Antibody Fv design against sulfur carrier protein ThiS

The target is ThiS from Bacteroidota: MKIILNNREEVFEQDKITVNQLLELKSFSFKMLVIKLNGQLIKKTDYDTTFVQDGDDLMVLHLISGG

The starting Fv, with heavy (H:) and light (L:) chains each numbered sequentially: VH: EVQLVESGGGLVQPGGSLRLSCAASGFTLSSYEMSWVRQAPGKGLEWVANILKLTGAKYYLDSLKGRFTISRDNAKNSLYLQMNSLRAEDTAVYYCARIDREMGNALDPWGQGTLVTVSS VL: DIQMTQSPSSLSASVGDRVTITCRASQGIYNDVAWYQQKPGKAPKLLLYATDDLQSGVPSRFSGSGSGTDFTLTISSLQPEDFATYYCQQTSDPRTTFGQGTKVEIK

Nothing here has been measured in the lab, and all structures and effects on binding are a model's predictions.

1. The first candidate is L:S92E + L:P94G, in CDR-L3. The old residues have no contacts to describe, because the model cannot place the starting Fv reliably. Predicted affinity increases, and this becomes the working design. L:Gly94 makes a backbone hydrogen bond to target Ser27, while L:Glu92 only grazes target Lys26 and Ser27. Replacing proline frees a backbone NH and loosens the loop, which may help, though the changes are not tested separately.

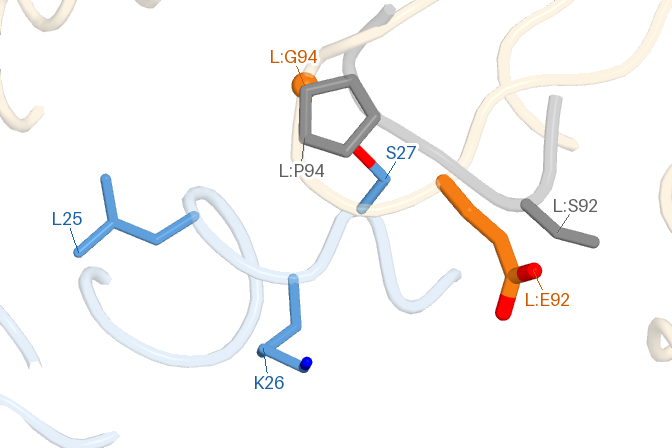
L:S92E + L:P94G beside target Leu25, Lys26 and Ser27, with old side chains gray, new ones orange and target residues blue. Only one of the repeated predictions is pictured each time, with dashes for its possible hydrogen bonds; the text goes by what most predictions agree on, which may be fewer bonds.

2. Next is H:E33S + H:K53G. In CDR-H1, H:Glu33 presses against the similarly charged target Glu24, to which H:Lys53 in CDR-H2 makes a backbone hydrogen bond. The modelled interaction gets stronger, so both changes stay. H:Ser33 hardly reaches Glu24 and H:Gly53 keeps the backbone bond, although H:Arg101 loses contact with target Leu23. Relief of repulsion between the carboxylates is a plausible reason.

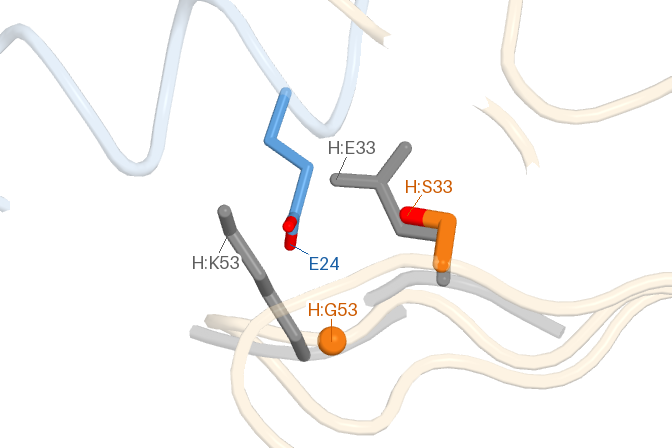
H:E33S + H:K53G with target Glu24.

3. H:G53V + H:L54N alters CDR-H2, where both backbones bond to target Glu24 and H:Leu54 rests against target Asn20 and Gln21. The predicted effect is negative, and the working design stands. The backbone bonds survive, H:Asn54 adds a hydrogen bond to Glu24, and H:Arg101 regains target Leu23, but the leucine's packing is gone. That packing may be worth more than the additions, or valine may suit the loop poorly.

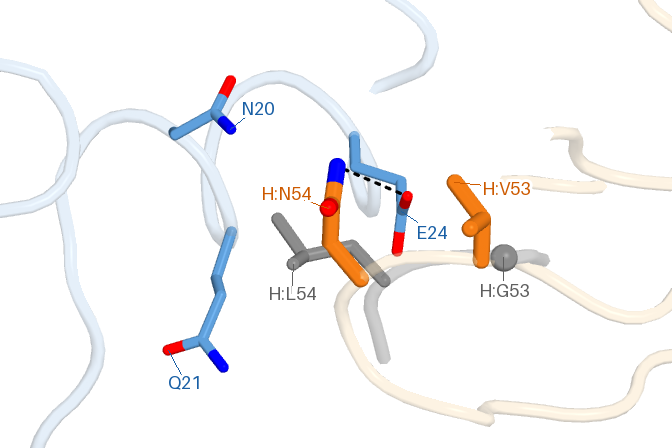
H:G53V + H:L54N near target Asn20, Gln21 and Glu24.

4. In H:A57I + L:D53N, the CDR-H2 alanine being replaced just brushes target Leu25, and the CDR-L2 aspartate forms a salt bridge with target Lys31. Predicted affinity decreases, so neither change is kept. H:Ile57 now sits against Leu25, while neutral L:Asn53 keeps only faint contact with Lys31. The extra hydrophobic contact probably fails to repay the lost charge pair.

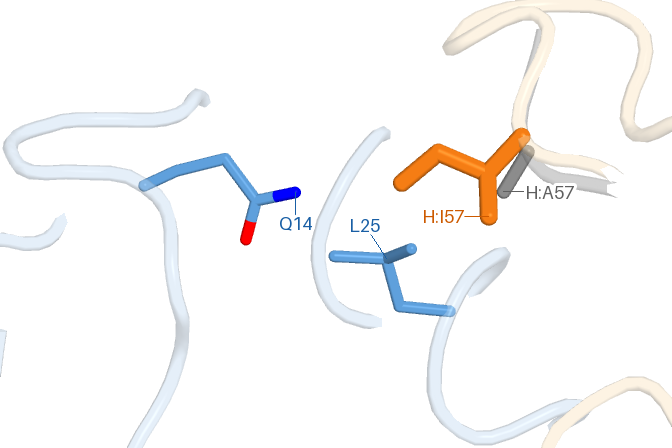
H:A57I with target Gln14 and Leu25.

5. The next candidate is H:T55Y + L:A50S. H:Thr55 in CDR-H2 nestles against target Gln21 and Leu25 and bonds to target Glu24 through backbone and side chain; L:Ala50 in CDR-L2 skims target Lys31. By the model, this Fv is much less likely to bind, and it is dropped. H:Tyr55 touches and hydrogen-bonds to Gln21 but gives up Glu24 and Leu25, while L:Ser50 still skims Lys31. The large ring seems unable to sit where threonine does.

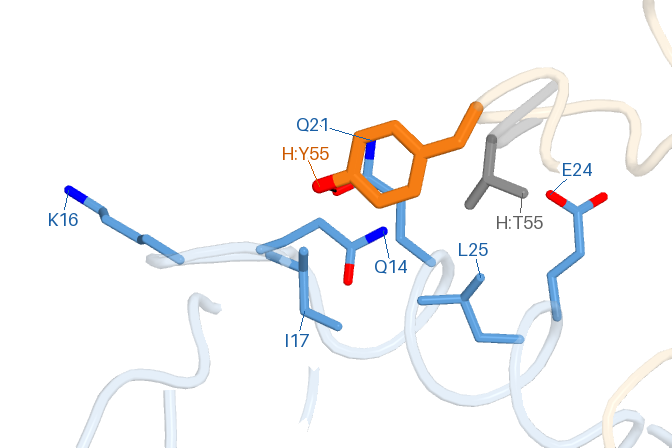
H:T55Y among target residues including Gln21, Glu24 and Leu25.

6. H:G104R + L:D53S replaces a CDR-H3 glycine in marginal contact with target Ser29, along with the aspartate paired with target Lys31. The modelled interaction gets weaker, leaving the working design in place. H:Arg104 and L:Tyr30 gain packing against target Phe30, but H:Arg101 loses its packing on target Glu24 and Phe30 and its bond to the target Asn20 backbone. L:Ser53 makes no lasting contact. Either the missing salt bridge or the disturbance of H:Arg101 could be responsible.

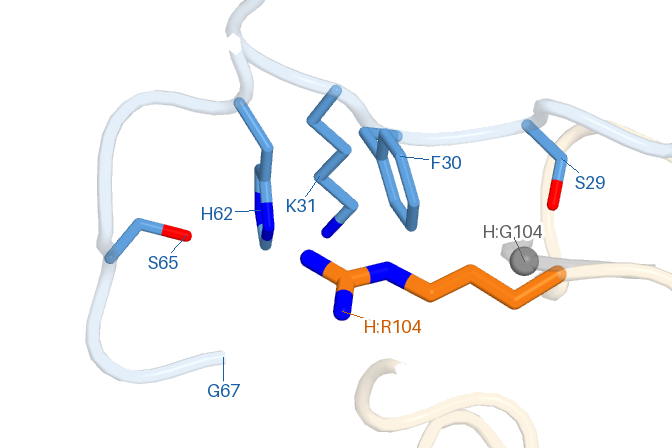
H:G104R with target residues including Ser29, Phe30 and Lys31.

7. L:N31G + L:D32E lies in CDR-L1, where L:Asn31 leans on target Ile64 and L:Asp32 hydrogen-bonds to target Ser29. The predicted effect is positive, and both changes join the working design. L:Glu32 keeps the Ser29 bond, L:Gly31 grazes target Ser27, and L:Ala50 gains a backbone hydrogen bond to target Lys31. The Ile64 contact goes, as does that of L:Tyr30 with target His62. The light chain may be settling more comfortably against the target loop.

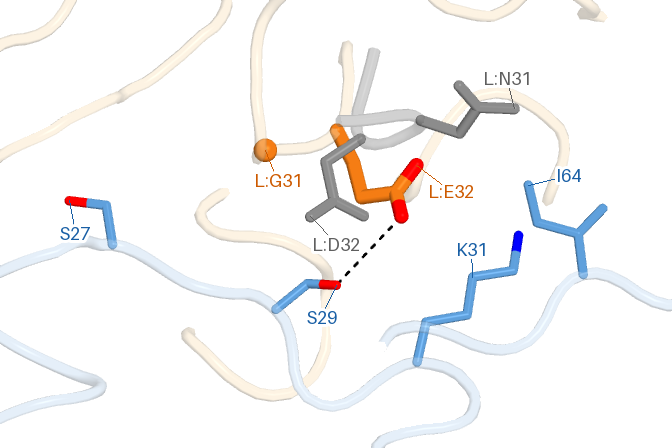
L:N31G + L:D32E with target Ser27, Ser29, Lys31 and Ile64.

8. H:T55H + H:Y59R changes the CDR-H2 threonine that engages target Gln21, Glu24 and Leu25, plus a tyrosine at the fringe of Leu25. Predicted affinity is about the same, and the candidate is not adopted. H:His55 retains the Glu24 backbone bond and Leu25 packing and bonds to target Gln14, while H:Arg59 stays peripheral. H:Ser33 picks up a hydrogen bond to Glu24, perhaps compensating for the threonine's hydroxyl.

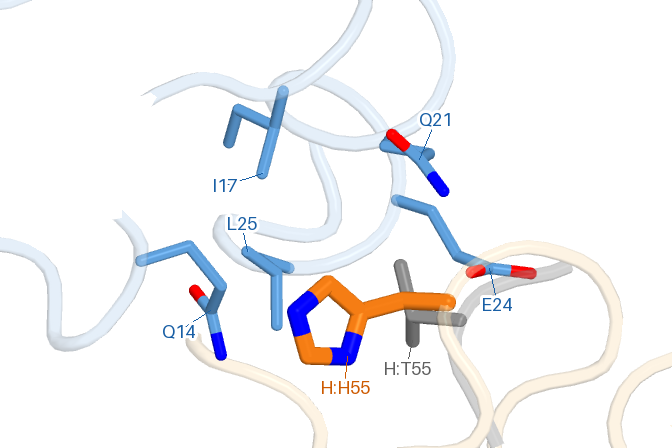
H:T55H beside target Gln14, Ile17, Gln21, Glu24 and Leu25.

9. H:T55F + H:G104L puts hydrophobic residues in place of the threonine bonded to target Glu24 and the glycine near target Ser29. The predicted effect is strongly negative, and both are discarded. H:Phe55 lies against target Gln14, Ile17 and Leu25, H:Leu104 meets target Ser29 and Lys31, and H:Arg101 gains a salt bridge to Glu24. However, heavy positions 53 and 55 no longer hydrogen-bond to Glu24, and H:Leu52 loses its packing there. As with tyrosine, a loosened CDR-H2 grip on Glu24 is the likely cost.

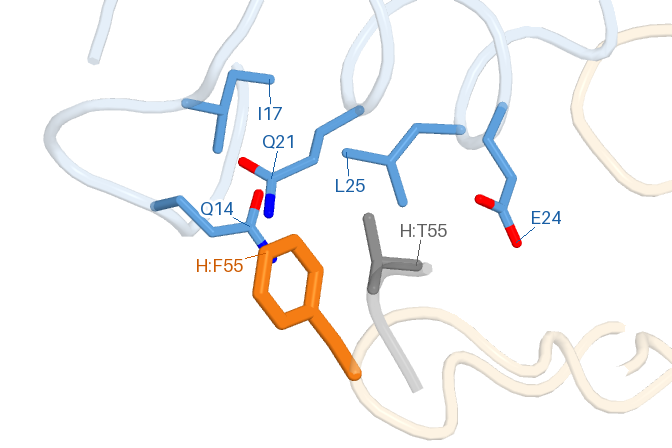
H:T55F with target Gln14, Ile17, Gln21, Glu24 and Leu25.

10. Next comes H:E102Y + L:G31E. H:Glu102 in CDR-H3 lies against target Phe30 and forms a salt bridge with target Lys44, whereas L:Gly31 scarcely meets target Ser27. Predicted affinity decreases sharply, so the working design is retained. H:Tyr102 has only glancing contact with target Ser29, Lys31 and Lys44, L:Glu31 finds no stable partner, and L:Ala50 loses its bond to Lys31. Losses on both chains probably contribute.

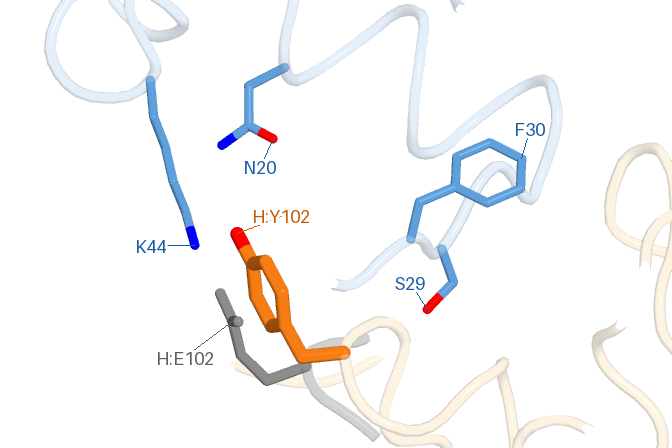
H:E102Y near target Asn20, Ser29, Phe30 and Lys44.

11. L:T91S + L:D93E is a conservative pair in CDR-L3. L:Thr91 brushes target Ser27; L:Asp93 has a salt bridge with target Lys26 and backbone bonds to Lys26 and Ser27, close to the negative target Glu10. The model finds this candidate less likely to bind, and it is set aside. L:Ser91 remains marginal. L:Glu93 holds Lys26 and stays near Glu10 but loses the Ser27 bond, while L:Gly94 gains a backbone bond with target Leu25. This trade does not clearly explain the decline.

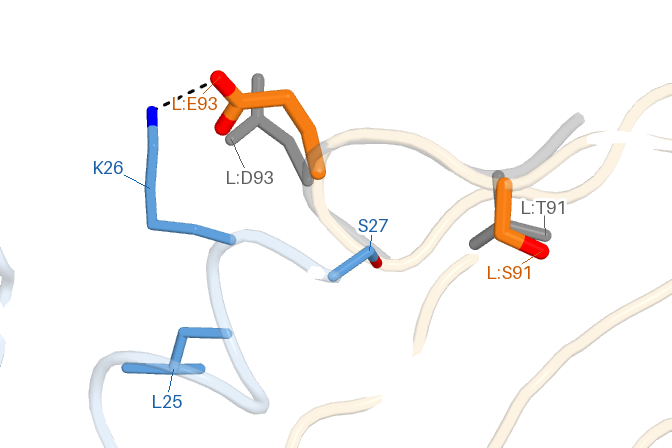
L:T91S + L:D93E with target Leu25, Lys26 and Ser27.

12. In H:L54V + L:Y30I, the outgoing leucine contacts target Asn20 and Gln21, and the CDR-L1 tyrosine contacts target Phe28. The modelled interaction gets weaker, and neither change carries forward. H:Val54 keeps its backbone bond and touches target Gln21 and Glu24, but no longer Asn20. L:Ile30 leaves Phe28 and only grazes target His62. Both branched replacements may lack the necessary reach.

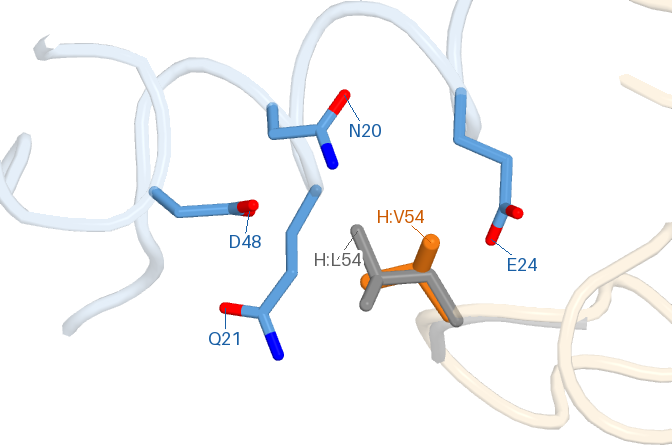
H:L54V beside target Asn20, Gln21, Glu24 and Asp48.

13. H:L52Y + H:E102L replaces the CDR-H2 leucine lying across target Glu24 and Leu25, and the glutamate that engages target Phe30 and Lys44. There is a large decrease in predicted affinity, and the working design stands. H:Tyr52 keeps only Glu24, and H:Leu102 only Phe30. Backbone bonds from H:Gly53 to Glu24 and from L:Asp93 to target Ser27 also disappear. Losing the Lys44 salt bridge probably hurts again, and the tyrosine's bulk may shift the interface.

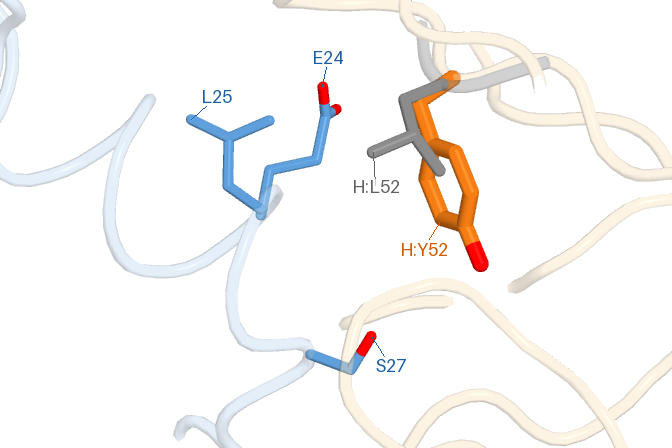
H:L52Y with target Glu24, Leu25 and Ser27.

14. H:G53A + L:E92S adds a methyl to the glycine whose backbone bonds to target Glu24, and restores serine where L:Glu92 skims target Lys26 and Ser27. The predicted effect is roughly neutral, and the changes are not taken up. Those contacts persist, and H:Leu54 adds packing against Glu24. Both positions appear to tolerate these swaps, which hints, without proving it, that L:P94G matters more than L:S92E in the first candidate.

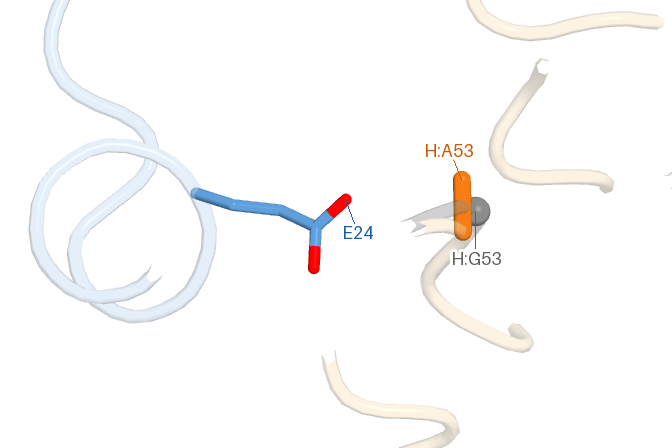
H:G53A next to target Glu24.

15. With H:N105D + L:A50G, the residues replaced are a CDR-H3 asparagine bonded to the backbone of target Ser27 and the alanine whose backbone bonds to target Lys31. Predicted affinity decreases, so the candidate is dropped. H:Asp105 bonds to target Ser29 instead, L:Glu32 loses its own bond to that serine, and L:Gly50 has no persistent contact. Aspartate lacks asparagine's hydrogen-bond donor, which may explain the switch, and glycine may leave CDR-L2 too mobile.

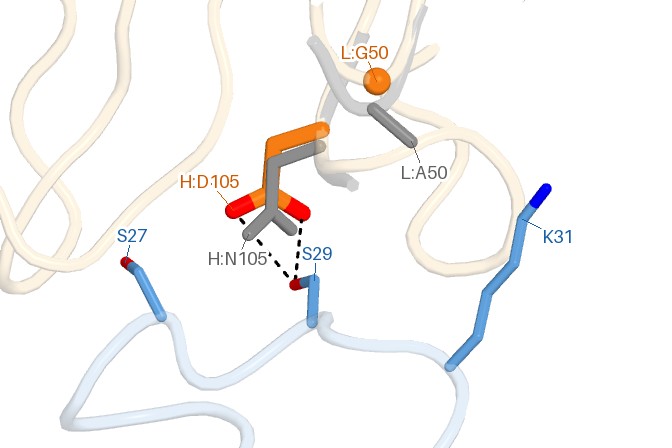
H:N105D + L:A50G with target Ser27, Ser29 and Lys31.

The best design overall is candidate 7: VH: EVQLVESGGGLVQPGGSLRLSCAASGFTLSSYSMSWVRQAPGKGLEWVANILGLTGAKYYLDSLKGRFTISRDNAKNSLYLQMNSLRAEDTAVYYCARIDREMGNALDPWGQGTLVTVSS VL: DIQMTQSPSSLSASVGDRVTITCRASQGIYGEVAWYQQKPGKAPKLLLYATDDLQSGVPSRFSGSGSGTDFTLTISSLQPEDFATYYCQQTEDGRTTFGQGTKVEIK

It carries H:E33S + H:K53G + L:N31G + L:D32E + L:S92E + L:P94G. By the model it is far more likely to bind than the starting Fv, with moderate confidence in the predicted interface.

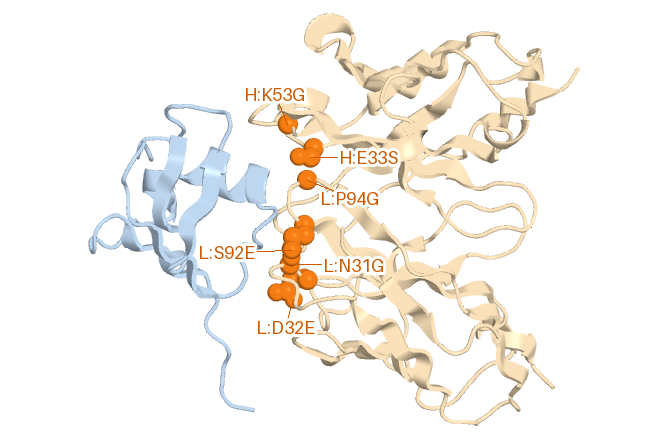
The final complex, with the target pale blue, the binder pale orange and side chains that differ from the start as orange spheres.

The predictions favor a CDR-H2 that holds target Glu24 through the backbone of heavy positions 53 to 55. That suggests glycine or alanine at 53, leucines at 52 and 54 to pack along the target helix, and threonine at 55, where histidine also seems tolerated. Nearby heavy position 33 appears better small and neutral. In CDR-H3, they favor H:Arg101 against target Asn20, Glu24 and Phe30, acidic H:Glu102 opposite target Lys44, and the H:Asn105 amide at target Ser27.

On the light chain, the favored pattern is largely acidic: L:Asp52 and L:Asp53 for target Lys31, L:Asp93 for target Lys26, and L:Glu32 for target Ser29. Aromatic L:Tyr30 covers target Phe28, alongside small residues at L:Gly31, L:Ala50 and L:Gly94.

The predictions argue against removing the acids that face target lysines, placing tyrosine or phenylalanine at heavy 55 or tyrosine at heavy 52, shortening H:Leu54, and putting a large side chain at heavy 104. Since every candidate pairs two changes, each of these single-position preferences remains an inference.